# Side-chain recognition between a minibinder and bacterial dUTP diphosphatase

The target is a bacterial dUTP diphosphatase: MSVCKFRGFEAVTGYEDTVQLPIRSTKHSGAYDFYSPLPVRIPPRQTVTIHTNVKAYMQPNELLLLFTRSSGGKKGLQLKNTTGLIDSDYYNNPDNEGNIILMLRNTNEIGGEDIIFSQGEKIAQGVFVNFLLADGDSLENHTVKRTGGIGSTGIFMKDTRLQEETNKHSKKKWIF

The starting binder is: QQLTPAQRRQYIAKFAELHQPYAEELNRRGGPDLSGEELMAEVQQWLEDNAEEMRRFAEELLAQ

In silico complex, binder last:
């Protein structure tokens, strides 16, 4: 018997047999570990683009925030355009089906170490948040059932290149 | 009261604007070393710290 899709992950079409879907980091954590679909090598000062072959569904009021993950001492790793922000409209979009894309940069100086991931190694983390924060909201409250309506395509995954250009021209001075 | 689709896009854009420097700093400072539990604590704190600003922005959008 199928259940209404509330929040979760699916394989992009064609990858059902090969992808490891994100799973919680610990029993009570709201953070989900993402796994590298293939061996990855990132030389110093380079950025590689990784298609995780995972898509995420969520409620219309939610975002999936993406961060680097510390595993194996991967110093210098940066998620390029650190606004890895996926909204509910990204799921099943006509351009790429909602395939979650990681742009990872090795910030080590030329001559430094490569950053390497094996296939199946934990490579990133995701956190679902409610972006219409009510008083008393917590990440645990994201289990409340809601059926999503309609919204825009996930702007940050599609606009990564524009965001890179914007970030180069407009540095934030302060936070909060 | 609900944001329209256009207002929702504006809200998400504001959220991303506030989040980007935090995410950059978090990835730089702790990304390689944070456990899932530590990440959740950081994100929860950031959300709480910015909740009022985002609520006021949503109210401004709804008043248009």
């Amino acid at each position: 018997m199928s259940v209404c899709k509330f929040r979760g992950f699916e394989a992009v079409t064609g990858y059902e047999d090969t992808v490891q879907l994100p799973i919680r980091s610990t029993k009570h954590s709201g953070a989900y570990d993402f796994y590298s679909p293939l061996p990855v090598r990132i030389p110093p000062r380079q950025t590689v683009t990784i298609h995780t072959n995972v898509k995420a569904y969520m409620q219309p009021n939610e975002l999936l925030l993406l961060f680097t993950r510390s595993s194996g001492g991967k110093k210098g790793l940066q998620l390029k355009n650190t606004t890895g922000l996926i909204d509910s409209d990204y799921y099943n979009n006509p351009d790429n089906e909602g395939n979650i894309i990681l742009m990872l940069r090795n910030t080590n100086e030329i001559g430094g170490e490569d950053i390497i991931f094996s296939q199946g190694e934990k490579i990133a983390q995701g956190v679902f948040v409610n972006f219409l924060l009510a008083d008393g909201d917590s990440l645990e409250n994201h289990t409340v059932k809601r059926t999503g309506g309609i919204g825009s395509t996930g702007i940050f995954m599609k606009d990564t290149r524009l965001q890179e250009e914007t970030n180069k021209h407009s540095k934030k001075k302060w936070i909060f | 009261q609900q944001l329209t689709p256009a207002q929702r896009r504006q809200y998400i854009a504001k959220f991303a604007e506030l989040h980007q420097p935090y995410a950059e700093e978090l990835n730089r400072r702790g990304g390689p070393d944070l456990s899932g539990e530590e990440l959740m604590a950081e994100v929860q704190q950031w959300l709480e710290d910015n909740a009022e600003e985002m609520r006021r922005f949503a109210e401004e959008l709804l008043a248009q």

All structures and binding effects described here are computed rather than measured, and may be mistaken.

## The interface margins and helix 2

The first step makes two changes to the starting binder, Ala13Trp and Trp46Ile, at positions without consistent target contact. Predicted affinity falls sharply. Trp13 meets target Trp174, but the binder shifts, and its His19 and Asn27 lose their hold on target Leu65, Phe67 and Thr68. Either the added bulk or weaker internal support from position 46 could be responsible. The starting design remains the parent, the best design so far, on which each step builds.

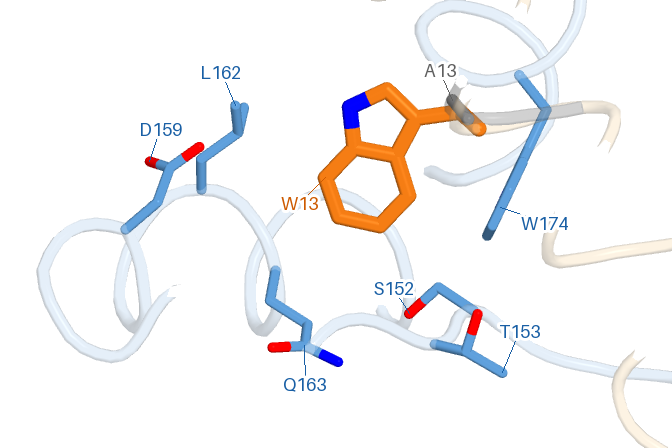
Ala13Trp, with the parent laid onto the new pose, shows the old side chain in gray, the new in orange and target residues, including Asp159 and Trp174, in blue. Throughout, dashed lines are the polar contacts of just the one model drawn; a bond that most other predictions lack is treated as absent in the text.

Ala23Val and Leu34His replace residues that graze target Phe67 and Gln125, respectively. The pair is strongly disfavored by the calculation and is dropped. Val23 finds target Phe176, while His34 has no regular partner. In the altered pose, binder Arg8 loses its bonds to target Asp87, Ser88 and Asp89, a likely source of the penalty.

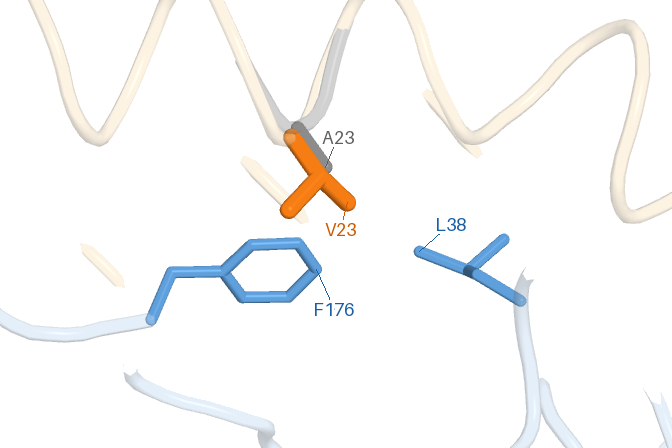
Ala23Val is shown with target Leu38 and Phe176, the parent laid onto the new pose.

Next come Ala16Glu, where the alanine lightly touches target Thr83 and Leu85, and Gln44Val, where the glutamine just reaches target Leu139. The variant is expected to be a much weaker binder, and the parent stands. No reliable binding pose emerges. A carboxylate beside a leucine may be costly, though the valine could also contribute.

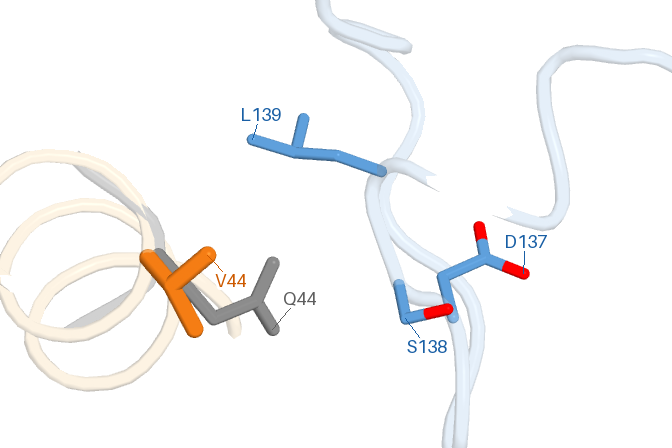
Gln44Val is overlaid on the parent's pose near target Asp137, Ser138 and Leu139.

Leu39Met and Leu47Glu alter helix 2, where Leu39 rests against target Phe67, Gln125 and Val127, and Leu47 against target Val129. The step is predicted to be highly deleterious and is discarded. The binder cannot be placed with confidence, plausibly because a charge now faces a nonpolar surface.

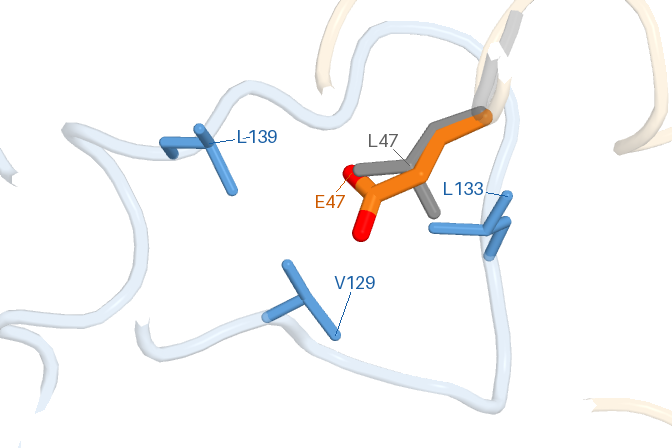
Leu47Glu is overlaid on the parent's pose near target Val129, Leu133 and Leu139.

Tyr22Val and Leu47Val shorten a tyrosine with no regular target partner and the leucine that meets target Val129. Predicted affinity falls, so neither is kept. Val47 retains that contact and adds target Leu139, but the pose moves. Despite some gains elsewhere, binder Arg8 loses target Asp87 and binder Phe15 leaves target Leu85. The new contacts apparently fail to repay these losses.

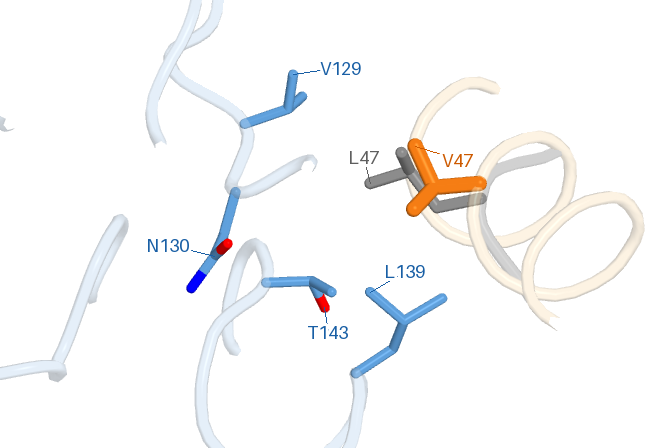
Leu47Val is shown with target Val129 and Leu139, the parent laid onto the new pose.

Pro32Thr, Trp46Phe and Asn50Leu come together. Of the original residues, only Pro32 steadily engages the target, lying against its Ser70 with a hydrogen bond between the backbones. The set is computed to be very unfavorable and is rejected. The pose becomes uncertain, perhaps because proline's ring had held the loop in shape, although the other changes may matter too.

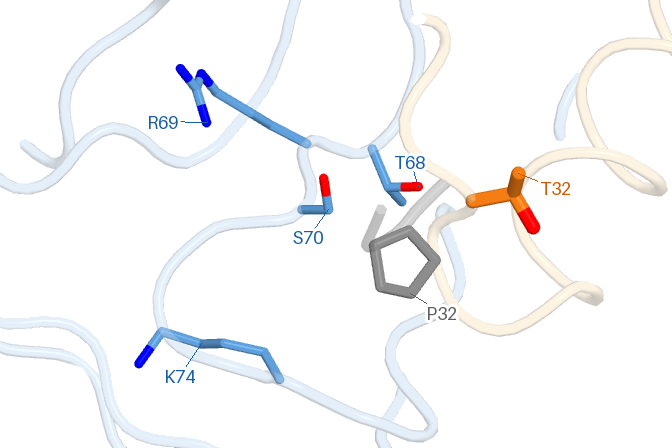
Pro32Thr is overlaid on the parent's pose near target Thr68, Arg69 and Ser70.

## Helix 1 and its surroundings

Arg9Leu replaces a residue without lasting target contact, and Gln20Thr one that brushes target Thr82 and Thr83. Predicted affinity falls steeply, leaving the parent in place. No dependable complex is found, which such sparse contacts do not explain.

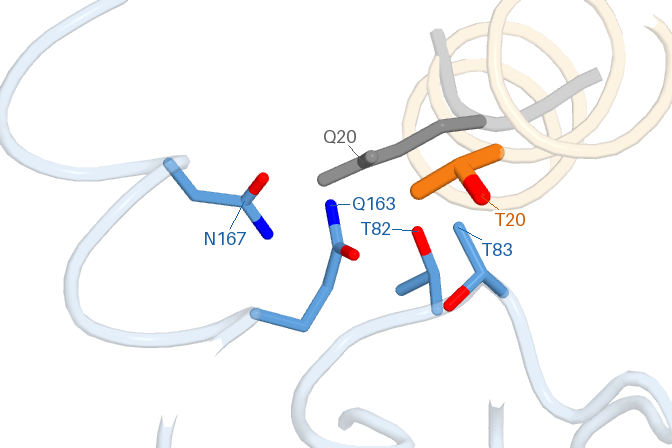
Gln20Thr is overlaid on the parent's pose near target Thr82 and Thr83.

Ile12Tyr and Ala16Tyr put rings on successive helical turns. Ile12 sits against target Leu63, Asp87 and Phe131, while Ala16 skims target Thr83 and Leu85. The pair is predicted to be strongly deleterious and is not retained. Tyr12 keeps only target Leu63, Tyr16 meets target Leu85, and binder Arg8 loses its bonds to target Pro60, Asp87 and Ser88. The added bulk probably pushes the helix out of position.

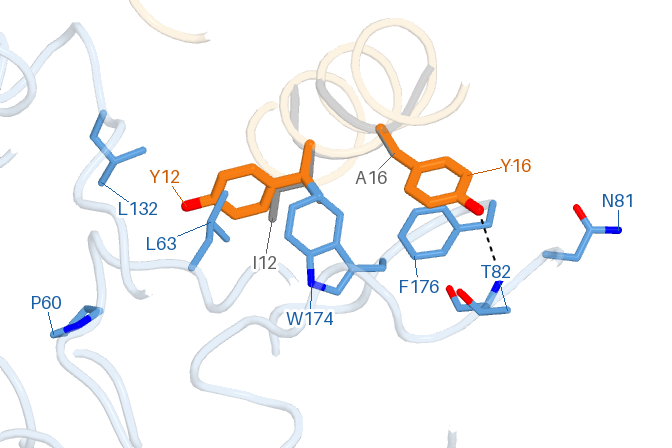
Ile12Tyr and Ala16Tyr are shown with target Pro60, Leu63 and Asn81, the parent laid onto the new pose.

Leu34Phe and Gln44Gly affect marginal contacts with target Gln125 and Leu139, respectively. The calculation strongly disfavors them, and the parent stays. The binder has no well-defined placement. Glycine may destabilize helix 2, or phenylalanine may crowd the loop.

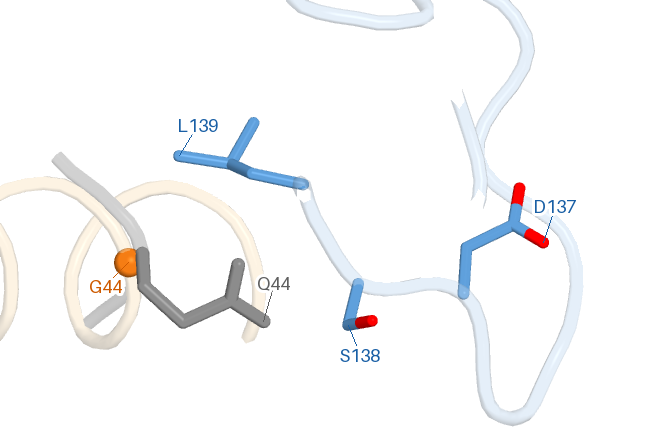
Gln44Gly is overlaid on the parent's pose near target Asp137, Ser138 and Leu139.

Arg8Phe is paired with Ile12Val. Arg8 forms salt bridges with target Asp87 and Asp89 and hydrogen bonds with target Ser88 and the Pro60 backbone; Ile12 adjoins target Leu63, Asp87 and Phe131. The variant is expected to be a far weaker binder and is set aside. Its pose is unresolved. Phenylalanine cannot replace arginine's polar bonds, the likeliest cause, though the smaller valine may add to the loss.

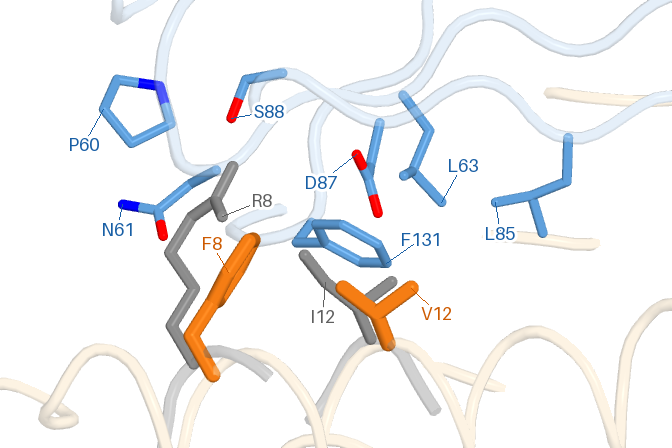
Arg8Phe and Ile12Val appear with target Pro60, Leu63, Asp87, Ser88 and Phe131.

Phe15Lys, Gly31Trp and Met40Leu follow. Phe15 nestles among target Leu63, Leu85 and Phe131, Gly31 grazes target Thr68, and Met40 contacts target Gly30 and Val127. The combination is computed to be highly unfavorable and is dropped. No convincing pose results. Burying lysine in a hydrophobic patch is a probable cost, as is forcing tryptophan into a glycine's place in the loop.

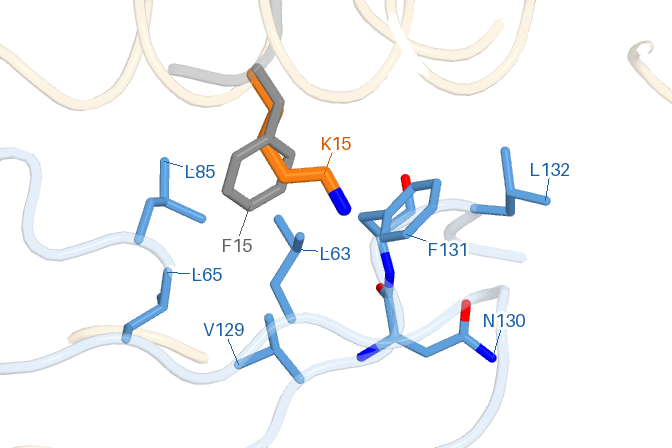
Phe15Lys is overlaid on the parent's pose near target Leu63, Leu65, Leu85 and Phe131.

Glu24Gln, Asn27Gln and Ala51Leu replace, in turn, a residue with no steady partner, one hydrogen bonded to target Thr68, and one just reaching target Leu133. The step is predicted to be deleterious, and the parent is kept. Gln24 contacts target Thr82, Gln27 bonds to that residue's backbone, and Leu51 meets target Leu133. The binder shifts and its Ile12 leaves target Leu63, suggesting that the new contacts come at the expense of the original fit.

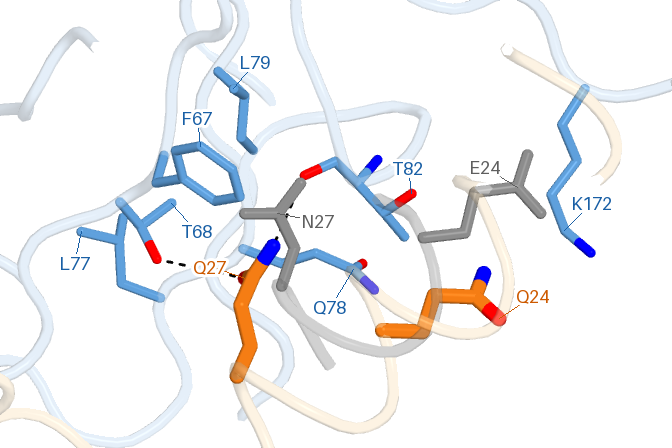
Asn27Gln and Glu24Gln appear with target Thr68, Leu77 and Thr82.

His19Phe, Gln20Glu and Tyr22Phe cluster on helix 1. His19 lies against target Leu65 and Phe67, Gln20 brushes target Thr82 and Thr83, and Tyr22 has no consistent contact. Predicted affinity rises, and this variant becomes the parent. In an adjusted pose, Phe19 contacts target Leu65, Phe67 and Gly84, Glu20 meets target Asn81, and Phe22 reaches target Phe67. Binder Phe15 also gains target Leu65, and binder Asp33 hydrogen bonds to target Ser70. Less polar rings probably suit this hydrophobic surface, but no single change can be credited.

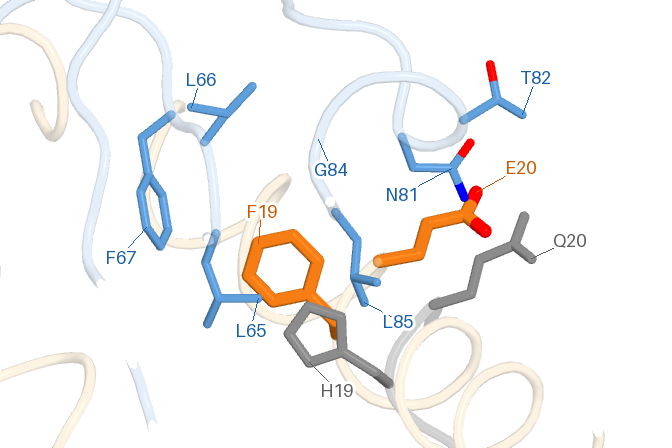
His19Phe and Gln20Glu appear with target Leu65, Phe67, Asn81 and Gly84.

## The connecting loop and its flanking helices

Gln1Tyr, Pro32His and Asp33Asn alter the binder's unengaged first residue and its loop. In this parent, Pro32 rests on target Thr68 and Arg69 and bonds through its backbone to target Arg69 and Ser70, while Asp33 bonds to that same serine. The calculation disfavors the step, which is not carried forward. The pose shifts, yet His32 preserves proline's contacts. Tyr1 only grazes target Leu133, and Asn33 loses the hydrogen bond. That loss, or a more flexible loop, may account for the result.

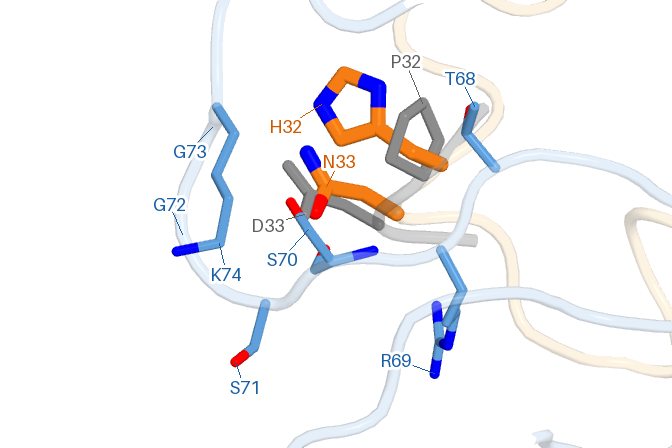
Pro32His and Asp33Asn appear with target Thr68, Arg69, Ser70 and Gly72.

Tyr11Leu comes with Arg55Ile. Tyr11 lies against target Phe131 and Leu132 and hydrogen bonds to the former's backbone, while Arg55 lightly touches target Leu133 and Asp137. The pair is predicted to be beneficial, and both changes enter the parent. Leu11 keeps the packing without the hydrogen bond. As the pose adjusts, Ile55 settles against target Asp159 and Arg161, and binder Leu47 gains target Ile155. Broader packing along helix 2 may outweigh the lost bond, though the two changes are not tested separately.

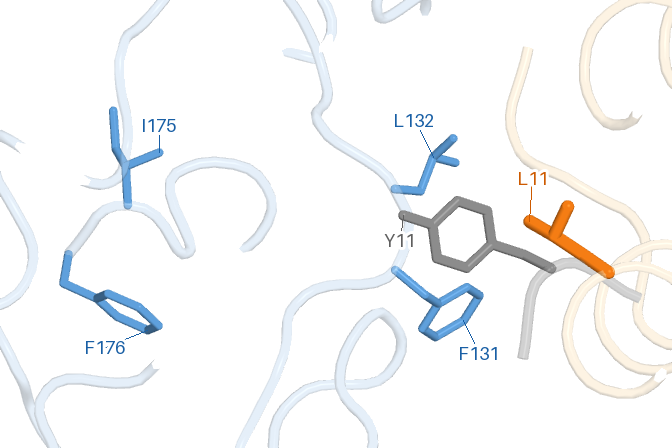
Tyr11Leu appears with target Phe131, Leu132, Ile175 and Phe176.

Leu39Tyr, Glu48Tyr and Glu59Tyr place tyrosines along helix 2. Leu39 fits against target Phe67, Gln125 and Val127, Glu48 has no regular partner, and Glu59 now forms a salt bridge with target Arg161. Predicted affinity falls greatly, and the parent stands. The binder is no longer reliably positioned. Crowding at position 39 and loss of the salt bridge are both plausible causes.

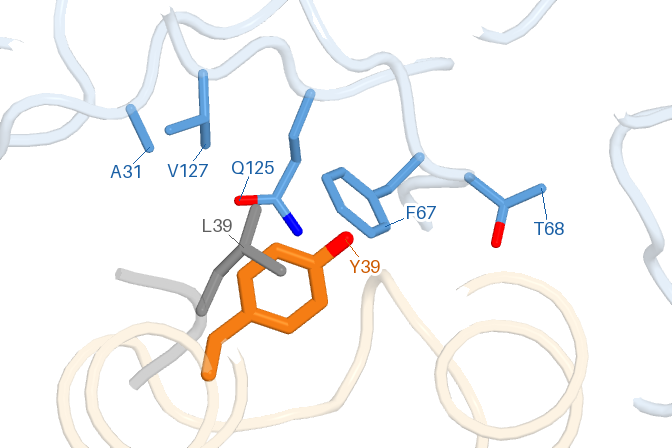
Leu39Tyr is overlaid on the parent's pose near target Phe67, Gln125 and Val127.

Asn27Ile, Pro32Tyr and Asp33Glu change the loop and the helix leading into it. Asn27 hydrogen bonds to target Thr68 and the Leu77 backbone, Pro32 holds target Thr68 through Ser70, and Asp33 bonds to target Ser70 and the Gly72 backbone. The step is computed to be very unfavorable and is rejected. Ile27 and Tyr32 make only glancing contact, and Glu33 moves to target Ser71. Binder Glu20 loses its backbone bond to target Asn81, and binder Leu47 trades target Ile155 for Phe176. The vanished hydrogen bonds probably explain much of the decline.

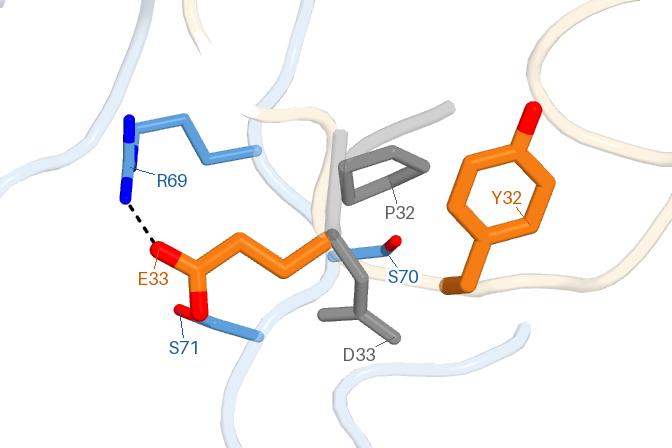
Pro32Tyr and Asp33Glu are shown with target Arg69, Ser70 and Ser71, the parent laid onto the new pose.

## The whole interface

The best design carries Tyr11Leu, His19Phe, Gln20Glu, Tyr22Phe and Arg55Ile. Its interface is confidently modelled, and it is expected to be a much stronger binder than the starting design.

Its sequence is: QQLTPAQRRQLIAKFAELFEPFAEELNRRGGPDLSGEELMAEVQQWLEDNAEEMIRFAEELLAQ

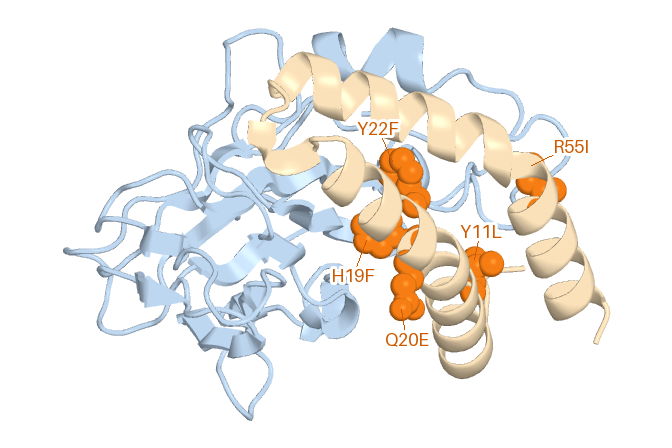
The final complex shows the target in pale blue, the binder in pale orange and the changed side chains as orange spheres.

The predictions favor a hydrophobic center held between polar anchors. Binder Leu11, Ile12, Phe15, Phe19, Phe22 and Leu26 cover the target surface formed by Leu63, Leu65, Phe67, Leu85, Phe131 and Leu132. On helix 2, nonpolar Leu39, Met40, Val43 and Leu47 continue that cover over target Phe67, Val127, Val129 and Ile155, while binder Ile55 and Glu59 reach target Arg161.

One anchor is binder Arg8, whose positive charge complements target Asp87 and Asp89. The other combines the binder's short polar Asn27 and Asp33 with its rigid Pro32, supplying hydrogen bonds around target Thr68 to Gly72.

The predictions disfavor variants with charge at binder positions 15 or 47, tyrosine at 12 or 39, or substitutions in either anchor, although every such change is tested alongside others. They favor extending nonpolar contact while both anchors stay engaged.